# Mutating an antibody Fv against a bacterial YfcL family protein

The target is a bacterial protein of the YfcL family, or possibly one domain of it.

Target sequence: MQIERAENLLQWLLSEEDCENDDRRFYCSYLIAHTSLAMSDSVSDSNFFSTMAQSLLETLDKDKLSDQDKTGINSLWLEACDL

The binder is an antibody Fv, made of heavy and light variable domains.

Starting design: VH: EVQLQESGPSLVKPSQTLSLTCSVTGDSISSDAWSWIRKFPGNKLEYMGYIRSDGSTQYHPSLKSRISITRDTSKNQYYLQLNSVTTEDTATYYCASFYGDVWGAGTTVTVSS VL: DIVLTQSPATLSVTPGDSVSLSCRASQSVGIVLHWYQQKSHESPRLLIKYASKRLSGIPSRFSGSGSGTDFTLSINSVETEDFGMYFCQQRLHSPGTFGGGTKLEIK

Here is the predicted structure of the unmutated complex.
Amino acid sequence: MQIERAENLLQWLLSEEDCENDDRRFYCSYLIAHTSLAMSDSVSDSNFFSTMAQSLLETLDKDKLSDQDKTGINSLWLEACDL
Amino acid sequence: EVQLQESGPSLVKPSQTLSLTCSVTGDSISSDAWSWIRKFPGNKLEYMGYIRSDGSTQYHPSLKSRISITRDTSKNQYYLQLNSVTTEDTATYYCASFYGDVWGAGTTVTVSS
Amino acid sequence: DIVLTQSPATLSVTPGDSVSLSCRASQSVGIVLHWYQQKSHESPRLLIKYASKRLSGIPSRFSGSGSGTDFTLSINSVETEDFGMYFCQQRLHSPGTFGGGTKLEIK
Repeated sequence: MQIERAENLLQWLLSEEDCENDDRRFYCSYLIAHTSLAMSDSVSDSNFFSTMAQSLLETLDKDKLSDQDKTGINSLWLEACDL
Repeated sequence: EVQLQESGPSLVKPSQTLSLTCSVTGDSISSDAWSWIRKFPGNKLEYMGYIRSDGSTQYHPSLKSRISITRDTSKNQYYLQLNSVTTEDTATYYCASFYGDVWGAGTTVTVSS
Repeated sequence: DIVLTQSPATLSVTPGDSVSLSCRASQSVGIVLHWYQQKSHESPRLLIKYASKRLSGIPSRFSGSGSGTDFTLSINSVETEDFGMYFCQQRLHSPGTFGGGTKLEIK
């Protein structure tokens, strides 16, 4: 099975992590961590995106994140999904 | 070009508070995240904690009861305060950008009676 | 805490040799593994972030690979300015932790 879309998404996040905006860098680093873990458990792009959706739902509520952080991470995730 | 410089005492007595300053030039500290790392004798590095642009902090769990990282945006400085030091706190202390791409030169602090 | 075990502790080489430095994590850190160089009397310098992404200005003879628990920093054709300490760092699990280092020294 291929996870080509997941791999492209991860490379995009790595590129975006070099941005000047510190909040966006933080959101990138958060998503890179989750993406790399989800990829190691996934056998297909479908499985990867399902794992990511579940992971983000659980962790955004559990982690000590501000409302701004949660919004920024979700917004960045939506950008990543439109690739 | 972003530059960081540590300042503070080189000798602190046990049970006292270690206070260090990081002076930042070439960037506004209010727009970025900043960290403190220390290197013990024997080359062991420890990530002590950081302060984010919104002022929130995160600390190493073993230090949480005695560490404080604060900032003064008008002076473009951020600070380390480590209470109740022992000889085990003897180390070279570095300030660094959160992501580790810019580091200060380091300052060696000895805790001794 | 995540333990990062670096091996070997010391690596003695002649300039021109190619070397590999190992970093092994006690549990998966995904790709959130970074490599630093520290020369004598200098502060650490970030070389590679996220296992394989070389920072701007770092020579192409440095490369990183790995994911999960096993990571490698490779230096192709070591130069005299490369001698010093090399540390890996994980930032996936709080608190972020460093390995014990590998000393790269001249023969």

The site is mostly helical. It includes a nonpolar stretch (Leu10, Leu14, Ile32, Ala33, Leu37), an acidic region (Glu17, Asp18, Asp22, Asp23) beside Arg25 and Phe26, and a loop from Lys64 to Ser66 near Asp69.

Binder residues carry the prefix H: or L:, and target residues have none. Numbering is sequential along each chain rather than by an antibody scheme. Each round mutates the best design so far, called the reference, and is compared with it. All structures and binding effects here come from computation, not experiment.

## Round 1: H:Ser53Trp and L:Val32Trp

Q: H:Ser53 in CDR-H2 grazes Asp22 and Asp23, and L:Val32 in CDR-L1 rests against Ala33. What happens when both become tryptophan?

A: The pair is predicted to impair binding severely, and the starting design remains the reference. No reliable bound arrangement emerges, so there are no new contacts to read. Two bulky rings may crowd the interface, but neither can be blamed individually.

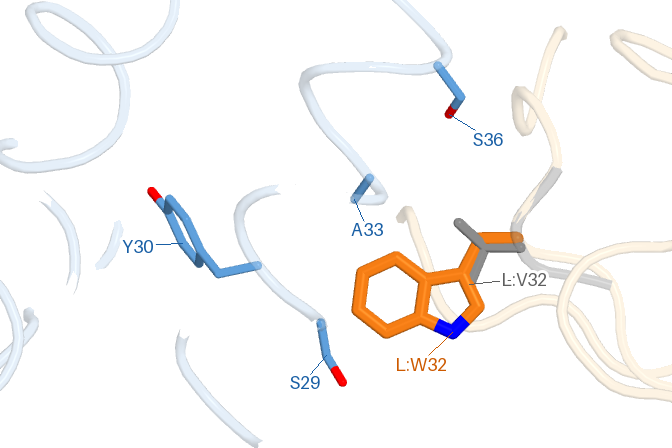
L:Val32Trp is shown near Ser29, Tyr30, Ala33 and Ser36, with the old side chain gray, the new one orange and target residues blue. Only one of the repeated predictions is pictured each time, with dashes for its possible hydrogen bonds; the text follows the consensus of the predictions, so the two can differ.

## Round 2: L:Gly30Ala

Q: L:Gly30 in CDR-L1 lies at the edge of contact with Ser36 and Leu37. What does adding a methyl group do?

A: Predicted binding is essentially unchanged, and the reference stays. The alanine settles against Ser36 and Leu37, while neighboring L:Ile31 loses its backbone hydrogen bond to Ser36. The gain and loss may cancel.

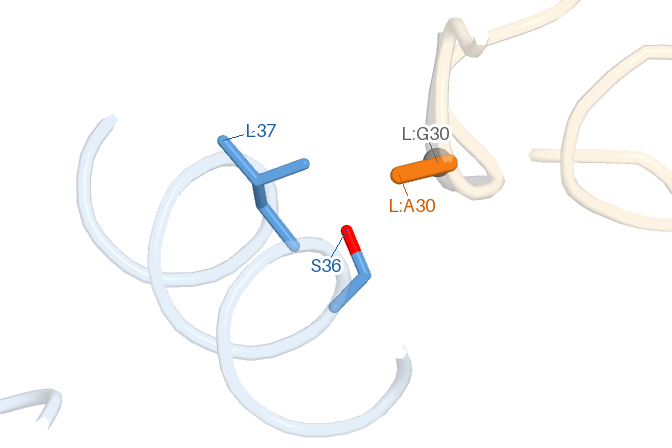
L:Gly30Ala is shown with Ser36 and Leu37.

## Round 3: H:Ser56Asn and L:Arg91Lys

Q: Neither H:Ser56 in CDR-H2 nor L:Arg91 in CDR-L3 keeps a lasting contact with the target. How does the design fare with asparagine and lysine in their respective places?

A: It is predicted to bind better and becomes the reference, carrying both mutations forward. Neither new residue holds a persistent contact either. Elsewhere, H:Tyr99 gains a hydrogen bond to Asp22, and H:Asp54 comes near the similarly charged Asp69. The effect may be indirect, and the contacts do not reveal which mutation is responsible.

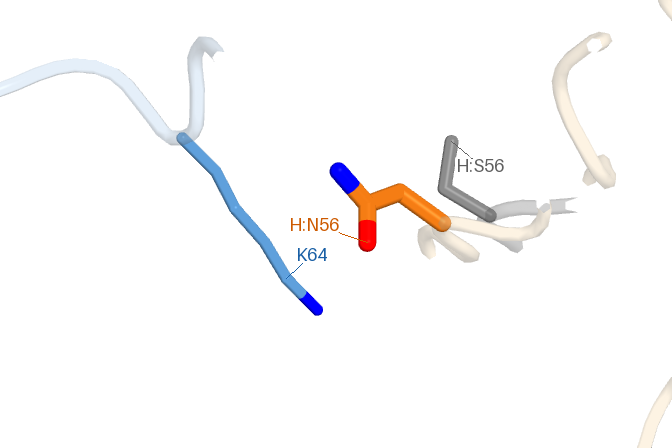
H:Ser56Asn is shown with Lys64.

## Round 4: L:Ile31Met

Q: L:Ile31 in CDR-L1 nestles among Leu10, Leu14, Ile32 and Ser36, and its backbone hydrogen-bonds to Ser36. How does methionine compare?

A: The modelled interaction gets weaker, so isoleucine stays. Methionine retains only the contact with Leu10. Both side chains are nonpolar, but compact, branched isoleucine probably fits this patch better than a long, flexible chain.

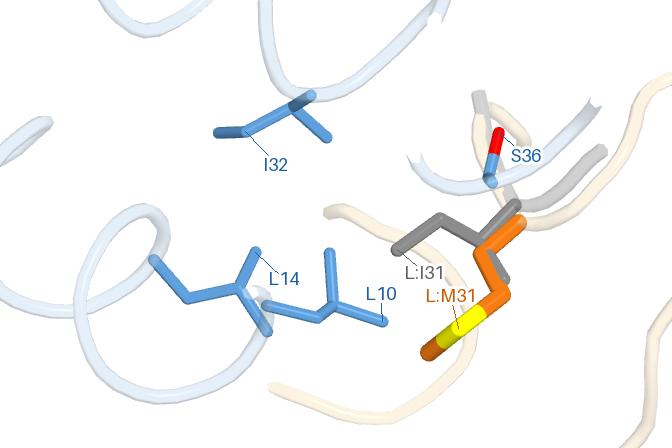
L:Ile31Met is shown with Leu10, Leu14, Ile32 and Ser36.

## Round 5: L:Lys49His and L:Tyr50His

Q: The framework residue L:Lys49 forms salt bridges with Glu17 and Asp18, though it also sits near positive Arg25. L:Tyr50 in CDR-L2 lies against Leu14, Glu17 and Ile32. What if both become histidine?

A: This is predicted to destabilize the complex greatly, and the reference stands. L:His49 makes no lasting contact, and L:His50 touches only Leu14. L:Lys53 loses its salt bridge to Asp18 and its hydrogen bond to the Leu14 backbone, and the bond from H:Tyr99 to Asp22 also goes. Histidine is usually uncharged and is smaller than tyrosine, so lost charge and lost surface could both contribute.

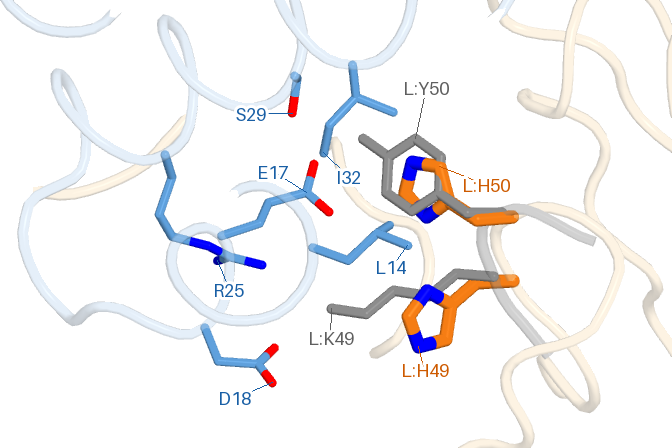
L:Lys49His and L:Tyr50His are shown with Leu14, Glu17, Asp18, Arg25, Ser29 and Ile32.

## Round 6: H:Arg52His

Q: H:Arg52 in CDR-H2 leans on Phe26 and forms a salt bridge with Asp69. What follows from a histidine here?

A: The variant is expected to be a weaker binder and is dropped. Histidine still meets Phe26, but the salt bridge disappears. Asp22 trades its hydrogen bond with H:Tyr99 for one with H:Ser31, and now has the acidic H:Asp27 nearby. Arginine's reach and positive charge probably suit this acidic part of the target.

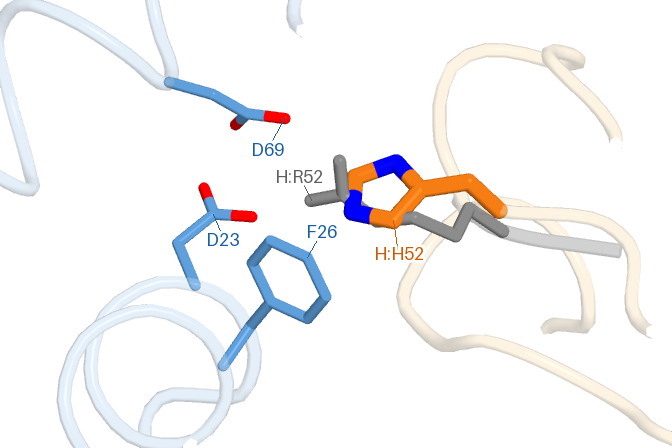
H:Arg52His is shown with Asp23, Phe26 and Asp69.

## Round 7: H:Asn56Tyr and L:Leu92Trp

Q: H:Asn56 has no persistent target partner, while L:Leu92 in CDR-L3 covers Ala33 and Leu37. What do tyrosine at the first and tryptophan at the second bring?

A: The design is predicted to bind much worse, and neither mutation is kept. H:Tyr56 only brushes Lys64, and L:Trp92 reaches His34 as well as Ala33 and Leu37. Meanwhile H:Arg52 leaves Phe26, the H:Thr57 backbone loses its hydrogen bond to Lys64, and H:Tyr99 loses its bond to Asp22. One or both rings may push the heavy chain out of position.

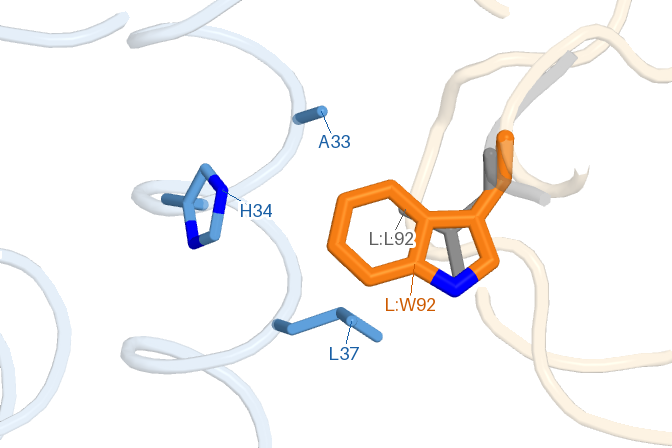
L:Leu92Trp is shown with Ala33, His34 and Leu37.

## Round 8: H:Tyr99Pro

Q: H:Tyr99 in CDR-H3 lies against Arg25 and hydrogen-bonds to Asp22 and the Phe26 backbone. What is the effect of proline?

A: The modelled interaction gets far weaker, leaving the reference in place. Proline makes no lasting target contact. The bond between H:Thr57 and Lys64 is lost too, and H:Asp27 approaches Asp22. Removing the aromatic side chain probably leaves a gap, and proline may also distort the loop.

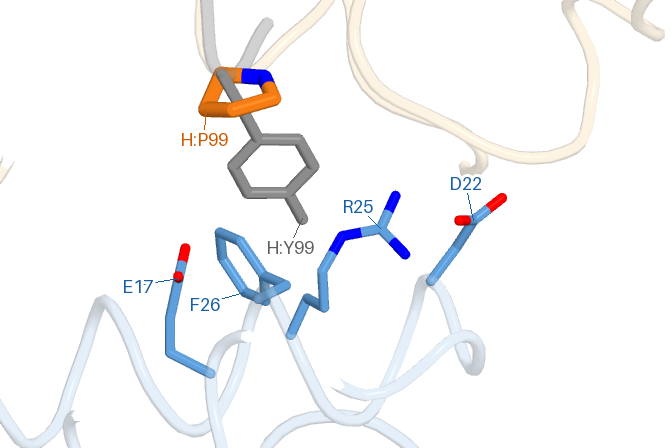
H:Tyr99Pro is shown with Glu17, Asp22, Arg25 and Phe26.

## Round 9: H:Tyr99Phe

Q: The same tyrosine, with its contact to Arg25 and hydrogen bonds to Asp22 and Phe26, now loses only its hydroxyl. What is the result?

A: Phenylalanine is predicted to improve binding greatly and enters the new reference. Its ring fits against Asp22, Arg25 and Phe26 without those hydrogen bonds, and L:Tyr50 gains a hydrogen bond to Glu17. Together with the proline result, this suggests that the ring is what matters. A buried hydroxyl must shed its water, a cost its bonds may not repay here.

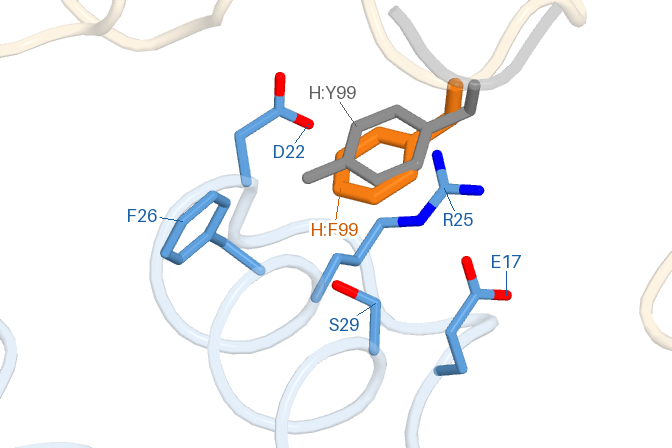
H:Tyr99Phe is shown with Glu17, Asp22, Arg25, Phe26 and Ser29.

## Round 10: H:Arg52Lys and L:Tyr50Val

Q: In this reference, H:Arg52 forms salt bridges with Asp23 and Asp69 and touches Phe26. L:Tyr50 contacts Leu14, Glu17 and Ile32 and hydrogen-bonds to Glu17. How do lysine and valine perform in their places?

A: A far weaker binder is expected, so both are discarded. The complex cannot be modelled with confidence. Lysine keeps the charge but lacks arginine's flat, branched tip, and valine covers much less surface than tyrosine. Either change could be responsible.

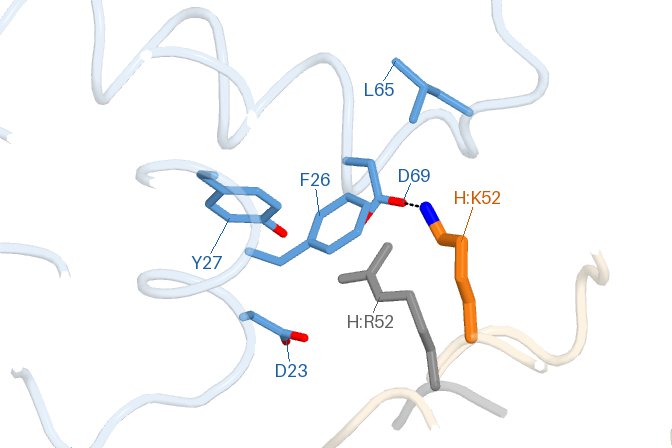
H:Arg52Lys is shown with Asp23, Phe26, Tyr27, Leu65 and Asp69.

## Round 11: H:Tyr50Met and H:Phe98Gln

Q: H:Tyr50 in CDR-H2 skims Phe26, and H:Phe98 in CDR-H3 sits firmly against it. What happens when they become methionine and glutamine?

A: The mutations are predicted to impair binding heavily and are not retained. H:Met50 has no lasting contact, and H:Gln98 scarcely reaches Phe26. H:Arg52 loses its salt bridge to Asp23, H:Phe99 leaves Asp22, and L:Tyr50 loses its bond to Glu17. Phe26 seems to favor aromatic neighbors, although the two rings are not tested separately.

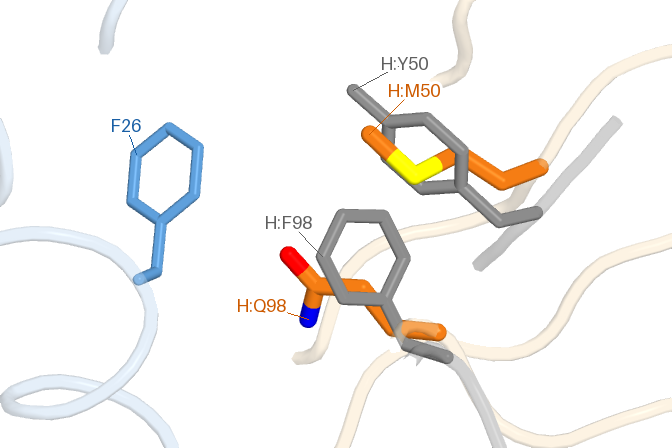
H:Phe98Gln and H:Tyr50Met are shown with Phe26.

## Round 12: L:Gly30Trp

Q: L:Gly30 makes only glancing contact with Ser36 and Leu37. What does tryptophan do here?

A: It is predicted to destabilize the complex sharply, so glycine stays. The ring lies against Ala33, His34 and Leu37, but L:Ile31 loses its contact with Leu14 and its backbone bond to Ser36. L:Lys53 now touches Leu14 without hydrogen-bonding to it. Since alanine is tolerated, the likely problem is bulk that displaces neighboring residues.

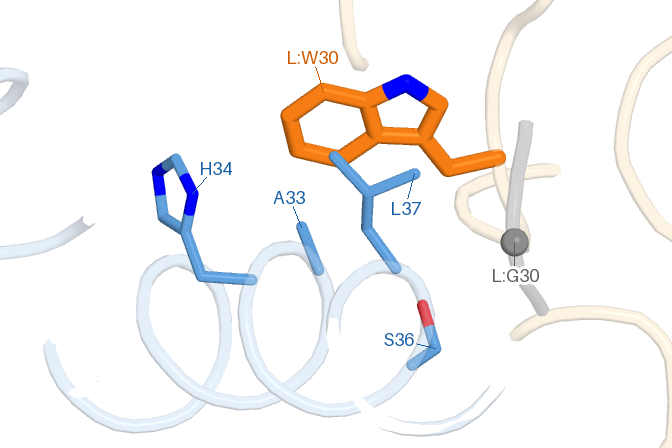
L:Gly30Trp is shown with Ala33, His34, Ser36 and Leu37.

## Round 13: H:Arg52His and L:Val29Ile

Q: H:Arg52 pairs with Asp23 and Asp69 and rests on Phe26, while L:Val29 in CDR-L1 grazes Leu37. What comes of combining histidine at the first with isoleucine at the second?

A: This variant is predicted to bind far worse, and the reference holds. H:His52 keeps Phe26 and hydrogen-bonds to Asp69, but the salt bridges are gone. L:Ile29 only skims Ser36 and Leu37. H:Asp27 again nears Asp22, and L:Tyr50 loses its bond to Glu17. Round 6 points to the histidine as a likely cause, though isoleucine may contribute.

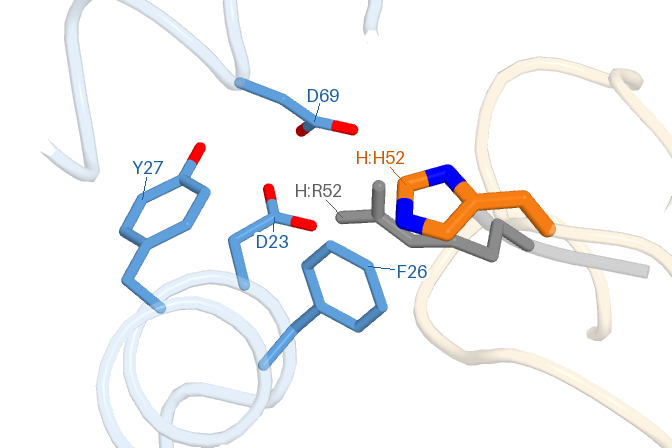
H:Arg52His is shown with Asp23, Phe26, Tyr27 and Asp69.

## Round 14: H:Asp32Arg and H:Ala33Ser

Q: In CDR-H1, H:Asp32 touches Asp22, which is also negative, and the H:Ala33 backbone hydrogen-bonds to that same residue. What changes with arginine and serine in their places?

A: The modelled interaction gets stronger, and both mutations join the reference. H:Arg32 lies against Asp22, though no salt bridge appears, and H:Ser33 preserves the backbone bond. H:Tyr50 closes on Phe26 and H:Gln58 bonds to the Lys64 backbone, while H:Phe99 leaves Asp22 and L:Tyr50 loses its bond to Glu17. Relief of charge repulsion is a plausible reason, but serine's share is unknown.

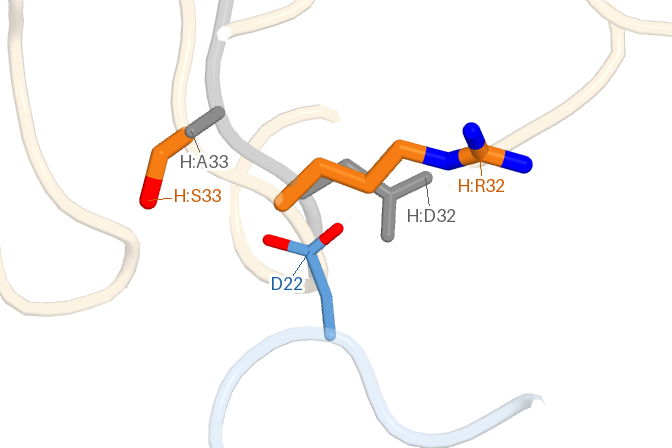
H:Asp32Arg and H:Ala33Ser are shown with Asp22.

## Round 15: H:Arg32Lys and H:Gln58Glu

Q: H:Arg32 rests against Asp22, and H:Gln58 in CDR-H2 touches Lys64 and hydrogen-bonds to its backbone. How do lysine and glutamate compare?

A: Predicted binding stays about level, and the reference is retained. H:Lys32 still meets Asp22. H:Glu58 only brushes Lys64 despite their opposite charges, and H:Tyr50 slips off Phe26. Either positive residue may serve beside Asp22, although the two mutations could be offsetting each other.

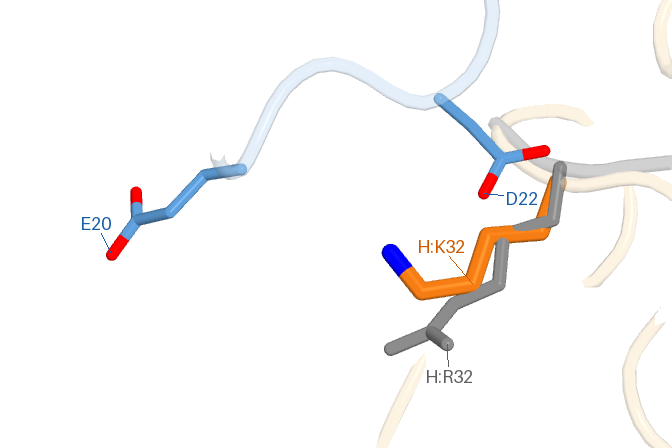
H:Arg32Lys is shown with Glu20 and Asp22.

## The resulting design

The best design comes from round 14 and carries H:Asp32Arg, H:Ala33Ser, H:Ser56Asn, H:Tyr99Phe and L:Arg91Lys. It is predicted to bind far better than the start, and its interface is modelled with confidence.

Final design: VH: EVQLQESGPSLVKPSQTLSLTCSVTGDSISSRSWSWIRKFPGNKLEYMGYIRSDGNTQYHPSLKSRISITRDTSKNQYYLQLNSVTTEDTATYYCASFFGDVWGAGTTVTVSS VL: DIVLTQSPATLSVTPGDSVSLSCRASQSVGIVLHWYQQKSHESPRLLIKYASKRLSGIPSRFSGSGSGTDFTLSINSVETEDFGMYFCQQKLHSPGTFGGGTKLEIK

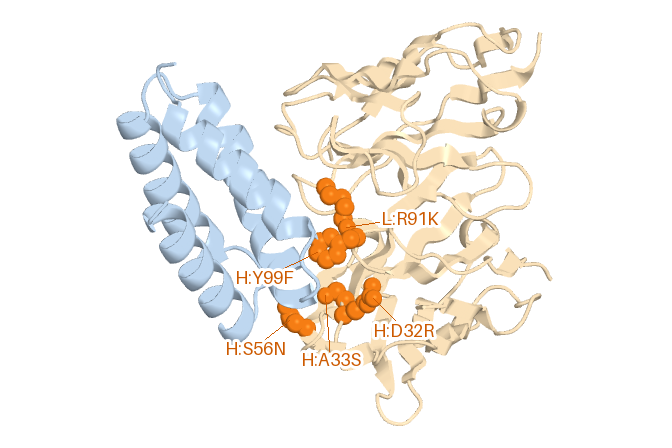
The whole final complex is shown with the target pale blue, the binder pale orange and side chains that differ from the start as orange spheres.

## What this target wants from a binder

The predictions favor aromatic rings around Phe26, supplied by H:Tyr50, H:Phe98 and H:Phe99. The last also covers Arg25, which forms a salt bridge with H:Asp101. Phenylalanine in place of H:Tyr99 is the clearest predicted gain from a single mutation.

At the acidic residues, they favor positive side chains: H:Arg52 for Asp23 and Asp69, L:Lys49 for Glu17 and Asp18, L:Lys53 for Asp18, and arginine or perhaps lysine at H:32 beside Asp22. Polar CDR-H2 residues, including H:Asn56, H:Thr57 and H:Gln58, add hydrogen bonds to Lys64.

On the nonpolar stretch, they favor branched L:Ile31 with glycine or alanine at L:30, supported by L:Val32, L:Tyr50 and L:Leu92.

The predictions argue against tryptophan at L:30, methionine at L:31, histidine at H:52 and proline at H:99. With less certainty, because the evidence comes from paired mutations, they also discourage tryptophan at H:53, L:32 or L:92, tyrosine at H:56, smaller residues at L:50, and an acidic side chain facing Asp22.